A leucine on one of the target's helices lies in the middle of the site, and the starting nanobody gathers several residues around it. The target is a toxin-antitoxin system protein of the TumE family from Bacillaceae, or possibly one domain of it. All structures and binding outcomes here are computed, and none comes from an assay.

Target sequence: MIQNATNFTVIQLEFGDVILDIRDGDGSGRTSTGLTQRKLIKLIDGSYIRIREHLSKSSEIDLYFYDWFGPDGKELLKFHSENHDEDKRYQTKTEPFHIHIPEELRLSSMTRLPNYNHRDLYGILEFVRLHLTLIQIYR

Starting nanobody: QVQLQESGGGLVQAGGSLRLSCAASGNLSSDRNSGWYRQAPGKEREFVAGISPRRANYADSVKGRFTISRDNAKNTVYLQMNSLKPEDTAVYYCAARDKPKGETYWGQGTQVTVSS

The predicted pose of the binder on its target:
């Protein structure tokens, strides 16, 4: 699957109902460089998504890391596309696409889940928006 | 075919106010997301304000000074800019996201210049 580098201007407009801010960089002072996009998306509930996209020379995504954290900095979910071809213990049915879950939510020793439907940032943000909507309803 | 036309830009002294308008022609959904972006010389285009059916949101640099609003009867989105600063000088662009089509439309831009 070929995915172009994310257009964060469109992301901010499309998901403006749940996004407070999109900043360049990963919060450590490092910003996007060369063929690497680094962004931080702040969400209305105080949670945030750390974004890293490694790009080919034609501005296509070779590898991404989209990490979602709660307001306290605790990991919620991580959506990655890193390859584990050489180690079957870490492979899922949807390689290279997988989801990391927090240690306290793991069922047994499984550290990764297959990622059937949330493989680009739009799909991930649709999922996040649904979650934030449900929390708002049940407060 | 959707077209967006900004108006209301111009020259104003610091501390002054301007109201930008973005009129849409063509077939845009009333539940669209709309927004204002700006680009100063030598800088990247940046988000200023957005409005959806549920809420408005603002960049930190304009919060409390700028207000975005929508008049669905006129198919127009506004940006009220108060307490203007020289740092607000930029070309202001209107944008709209047509959710059913998955398309984003942009206006041509209107210049806002804030003199000290």
């Amino acid at each position: 699957m070929i995915q172009n580098a994310t257009n964060f201007t469109v992301i901010q407009l499309e998901f403006g109902d749940v996004i407070l801010d999109i900043r360049d960089g990963d919060g450590s002072g490092r910003t996007s460089t060369g063929l690497t996009q680094r962004k931080l998306i702040k969400l209305i509930d105080g949670s945030y998504i750390r974004i890293r996209e490694h790009l080919s020379k034609s501005s296509e995504i070779d590898l991404y890391f989209y990490d979602w954290f709660g307001p306290d900095g605790k990991e919620l979910l991580k959506f990655h596309s890193e390859n584990h071809d050489e180690d079957k213990r870490y492979q899922t049915k949807t390689e290279p696409f997988h989801i990391h879950i927090p240690e306290e939510l793991r069922l047994s020793s499984m550290t990764r889940l297959p990622n059937y439907n949330h493989r680009d940032l739009y799909g991930i943000l649709e999922f996040v928006r649904l979650h934030l909507t449900l929390i708002q309803i049940y407060r | 075919q959707v077209q967006l036309q900004e108006s209301g830009g111009g020259l104003v002294q610091a501390g002054g106010s301007l109201r930008l308008s973005c009129a849409a022609s063509g077939n845009l959904s009333s539940d669209r997301n709309s927004g204002w972006y700006r680009q100063a010389p030598g800088k990247e285009r940046e988000f200023v304000a957005g409005i959806s059916p549920r809420r408005a949101n603002y960049a930190d640099s304009v919060k409390g000074r700028f207000t975005i609003s929508r008049d669905n009867a006129k198919n127009t989105v506004y940006l009220q800019m108060n307490s203007l600063k020289p740092e607000d000088t930029a070309v202001y662009y209107c944008a709209a996201r047509d959710k059913p089509k998955g398309e984003t439309y942009w206006g041509q831009g209107t210049q806002v210049t804030v003199s000290s």

Numbering runs sequentially along each chain rather than by an antibody scheme, and mutations are always in the binder. The leucine is target L13, in a helical stretch with T9, V10, Q12 and E14, followed by a loop carrying G16 and D17. Binder N33 and R97 meet L13 and E14, R55 reaches the loop, and framework residues Y37, F47 and W106 cover target T9 and Q12. Each mutant is built on the working design, the best so far, and compared with it.

S34P + G35Y + R55A + R97N sends computed binding far down. No reliable pose emerges. The mutant changes two small CDR1 residues beside target L13 and removes the arginines that hold the target's G16 backbone and E14. Any of these changes could be responsible.

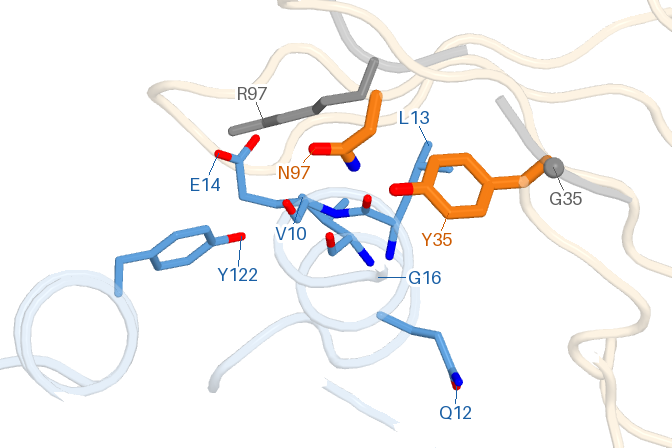
R97N and G35Y laid onto the earlier pose near target V10, L13 and E14, with old side chains gray, new ones orange and target residues blue. These views use one predicted model apiece and draw its polar contacts as dashes; the description keeps to bonds found in a majority of the models.

R55->K alone underperforms badly in silico. The CDR2 arginine hydrogen-bonds to the backbone of target G16 and rests against D17, whereas the lysine mutant cannot be placed with confidence. Since the charge is kept, the site probably needs arginine's flat guanidinium group and its several hydrogen-bond donors.

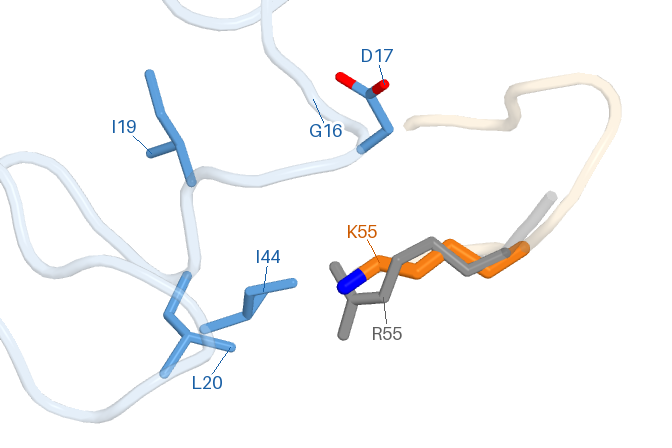
R55->K beside target G16, D17 and I19.

N33->T + R55->K + N57->T + R97->H is expected to hurt severely. Again there is no dependable complex. The mutant alters the binder's partners for target L13 and E14, plus N57 at the edge of CDR2, but the lysine by itself already gives a loss of this order.

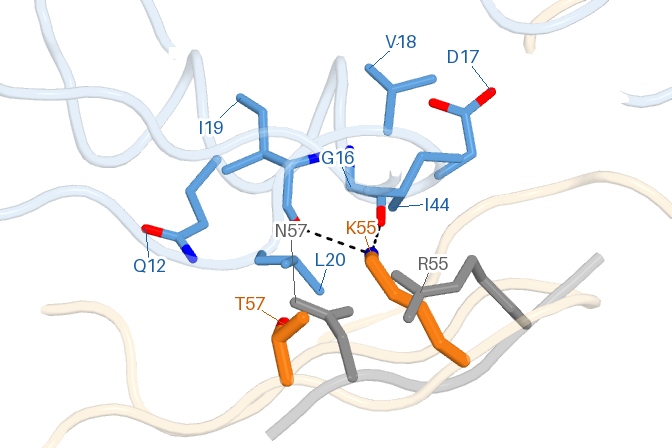
R55->K and N57->T near target Q12, G16, D17 and L20.

With T104->L, computed binding goes down. The CDR3 threonine only grazes target V10 and L13. Leucine settles against both, but binder R97 loses its contact with L13, so the two long side chains may be competing for one surface.

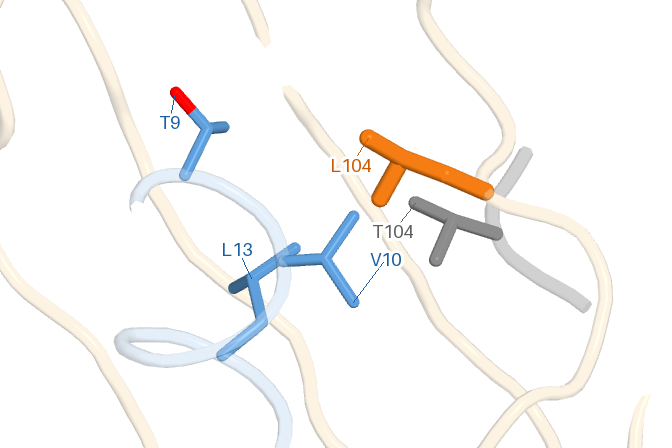
T104->L beside target T9, V10 and L13.

N33->D + S52->G + R54->H + R55->S underperforms by a wide margin in silico. The model finds no convincing arrangement. Binder S52 and R54 have only faint contacts to lose, so the likelier causes are N33 and R55, which both hydrogen-bond to the target backbone.

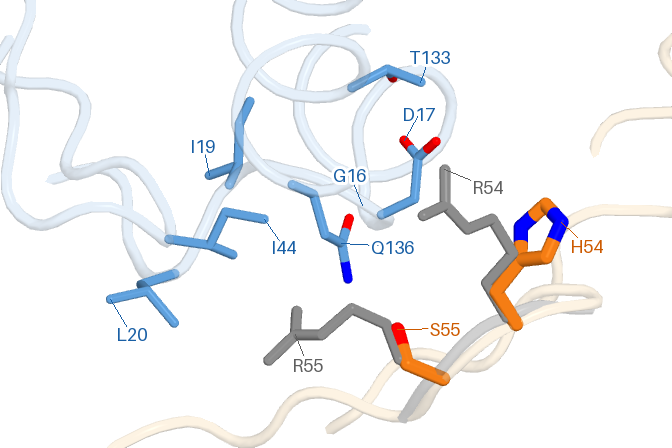
R54->H and R55->S laid onto the earlier pose near target G16, D17 and T133.

G102->R is expected to help and becomes the working design. The CDR3 glycine makes no lasting contact. Arginine reaches another part of the target, lying against Y122 and forming a salt bridge with E126. Its long, positively charged side chain suits an aromatic ring with an acid nearby.

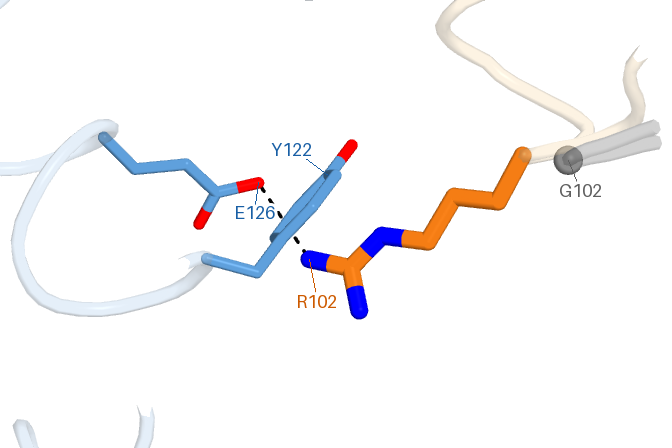
G102->R with target Y122 and E126.

Computed binding goes up with S52->T, which is carried forward. In CDR2, serine leans on target D17, while threonine contacts G16 as well and hydrogen-bonds to D17. Binder N57 also gains contact with target L20, including a backbone hydrogen bond. The added methyl group plausibly fills a small gap and orients the hydroxyl.

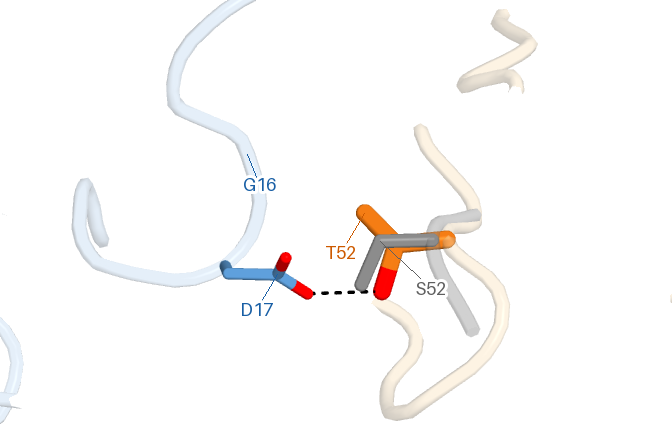
S52->T against target G16 and D17.

S34->M + R97->N + P100->V + T104->L outperforms the working design in silico and replaces it. N97 trades arginine's salt bridge and nonpolar contacts for a hydrogen bond to target E14, while L104 covers target T9, V10 and L13. Leucine here is unfavorable on its own in the starting design, so shortening residue 97 may make room for it, though no mutant isolates that pairing. M34 only brushes L13, and V100 has no steady partner. Binder R102 gains a salt bridge with target D120, while the new T52 hydrogen bond and the N57 contacts with L20 disappear.

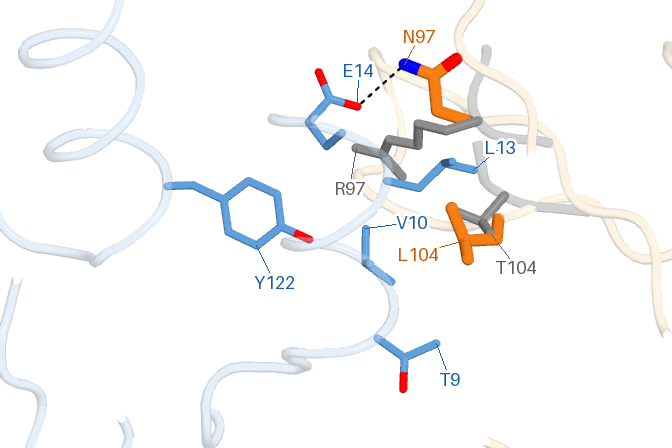
R97->N and T104->L near target T9, V10, L13 and E14.

N33->D drives computed binding sharply down. The CDR1 asparagine hydrogen-bonds to the backbone of target L13 and E14. Aspartate has nearly the same shape and still touches L13, but it cannot donate those bonds and puts a negative charge beside E14. The disturbance appears to spread, as binder T52 leaves the target loop and R55 loses its bond to G16.

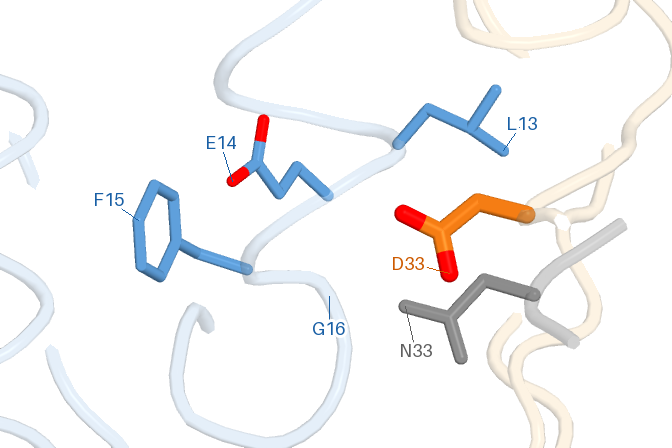
N33->D beside target L13 and E14.

A96->V leaves computed binding about level and is not kept. Both side chains, at the base of CDR3, only skim target L13. Elsewhere, binder R54 gains a hydrogen bond to target T133 and binder D60 loses its salt bridge with target R23.

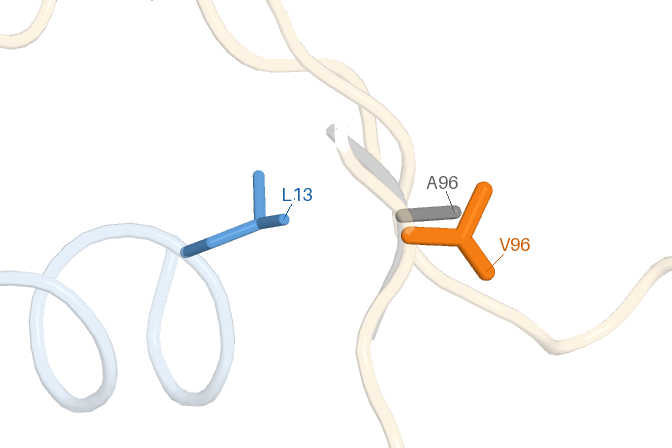
A96->V near target L13.

T52->S + R55->L + R102->N + L104->T is expected to hurt greatly. S52 has no steady contact, and L55 keeps target D17 but gives up the backbone bonds to G16 and I19 and the contact with I44. N102 hydrogen-bonds to target Y122 and the N7 backbone but lacks the D120 salt bridge. T104 retains T9 without V10 or L13, and binder Y37 loses its bond to the T9 backbone. With losses this scattered, no single mutation can be blamed.

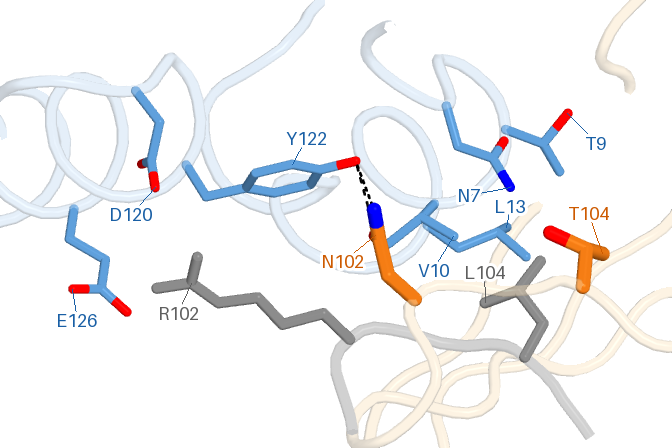
R102->N and L104->T near target T9, V10, L13, D120 and Y122.

L104->W underperforms in silico. Tryptophan keeps target V10 and L13 but trades T9 for E14, and binder N97 loses its hydrogen bond to that glutamate. The R102 salt bridge to target D120 and the R55 bond to target I19 also go. Although binder Y37 and F47 now reach L13, the large ring seems to disturb more than it adds.

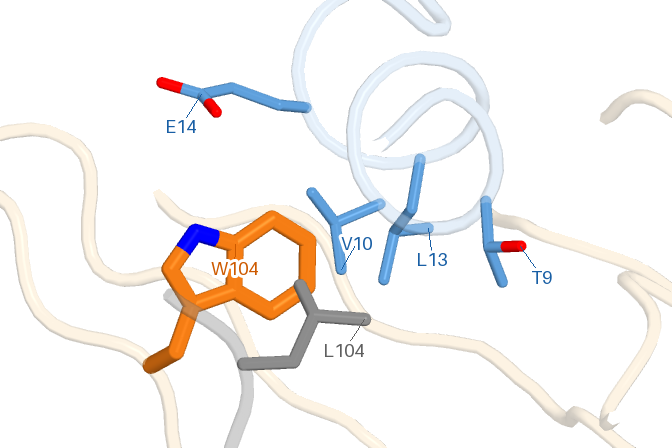
L104->W against target T9, V10, L13 and E14.

Computed binding falls steeply with G35->L + N57->S + A95->M + K99->F. No trustworthy pose remains. Removing K99 from beside the target's like-charged R129 looks reasonable, but the mutant also enlarges G35 and A95, both close to target L13. Crowding there is a possible cause.

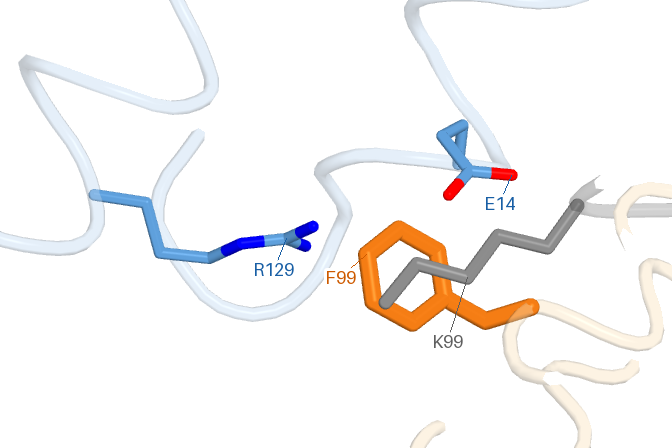
K99->F laid onto the earlier pose near target E14 and R129.

G50->D is expected to hurt. The CDR2 glycine scarcely meets target L13, and aspartate presses against it. Binder N57 regains target L20, while R55 loses its bond to the I19 backbone. Placing a carboxylate against a leucine probably costs more than the added contact returns.

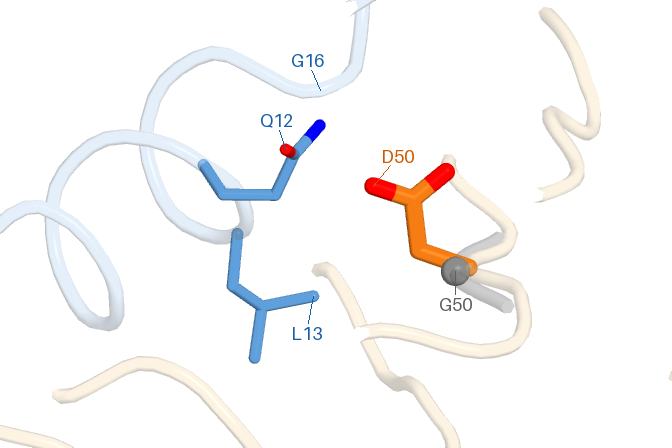
G50->D near target Q12, L13 and G16.

N33->Q + T52->L + R54->M + R55->M falls far short of the working design in silico. The longer Q33 keeps the backbone bond to target E14 but not to L13. L52 touches G16 without D17, and M54 finds no steady partner. M55 rests on D17 but cannot supply arginine's hydrogen bonds. Binder L104 also slips off L13, and D60 loses its salt bridge. The missing backbone bonds are a plausible cause, but the mutations are not separated.

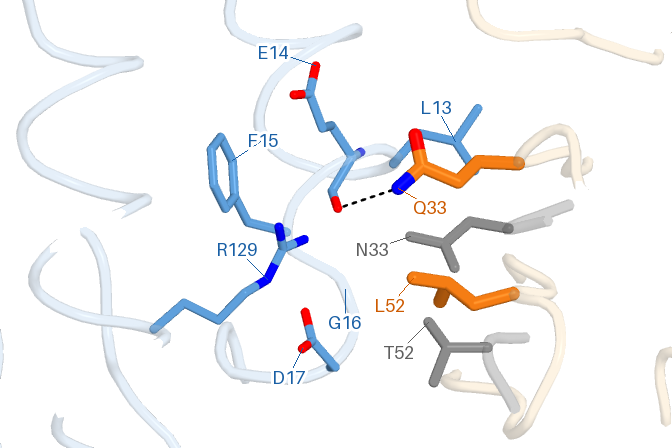
N33->Q and T52->L near target L13, E14, G16 and D17.

Y58->F makes little difference to computed binding, so tyrosine stays. This CDR2 residue goes from a glancing contact with target L20 to no steady contact. The salt bridge between binder D60 and target R23 again vanishes without a clear cost, which suggests it contributes little.

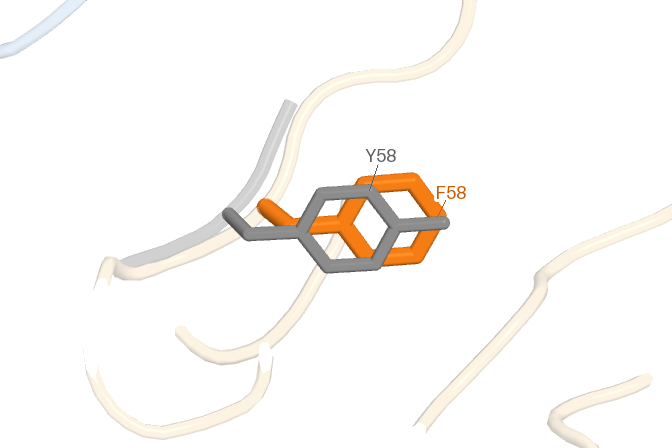
Y58->F, with no target residue close enough to be drawn.

With G35->I, computed binding drops a long way. Glycine sits just within reach of target L13, and the isoleucine mutant yields no credible complex. The branched side chain probably takes space that the target helix needs, or distorts the binder locally. This fits the mutants containing tyrosine or leucine here.

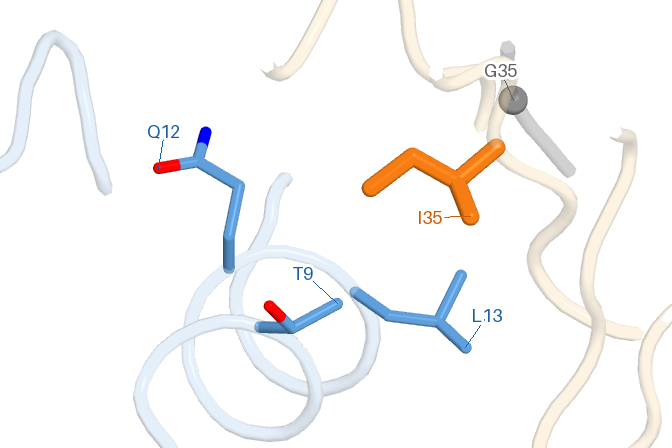
G35->I near target T9, Q12 and L13.

The best design overall carries S34->M + S52->T + R97->N + P100->V + G102->R + T104->L. Its predicted binding is far better than the start's, and its interface is modelled with confidence.

Final nanobody: QVQLQESGGGLVQAGGSLRLSCAASGNLSSDRNMGWYRQAPGKEREFVAGITPRRANYADSVKGRFTISRDNAKNTVYLQMNSLKPEDTAVYYCAANDKVKRELYWGQGTQVTVSS

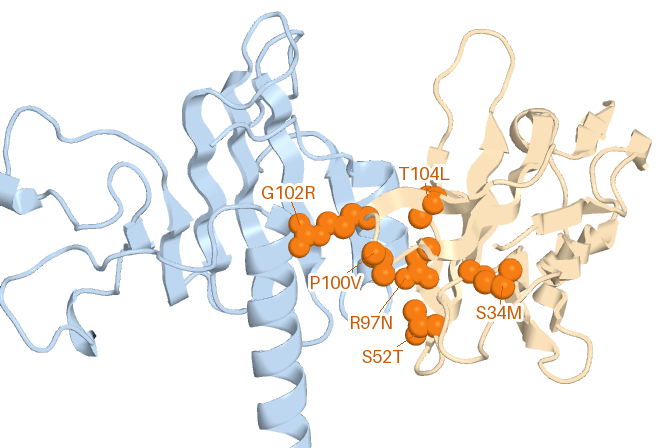
The whole final complex, with the target pale blue, the binder pale orange and the side chains that differ from the start as orange spheres.

The predictions favor a binder that hydrogen-bonds to this target's backbone, with asparagine at 33 for L13 and E14, and arginine at 55 for G16 and I19. Even the close substitutes, aspartate at 33 and lysine at 55, fare much worse. Threonine at 52 suits the target's G16 and D17, and arginine at 102 suits Y122 and its neighboring acids. Leucine at 104 covers target T9, V10 and L13, but is favored only in the combination that includes the shorter asparagine at 97. Binder Y37, F47 and W106 complete the contact with the helix, though they are never varied.

Around target L13, the predictions favor keeping glycine at binder positions 35 and 50. The changes to avoid are bulk at 35, tryptophan at 104, an acid at 33 or 50, and any of the tested replacements for R55.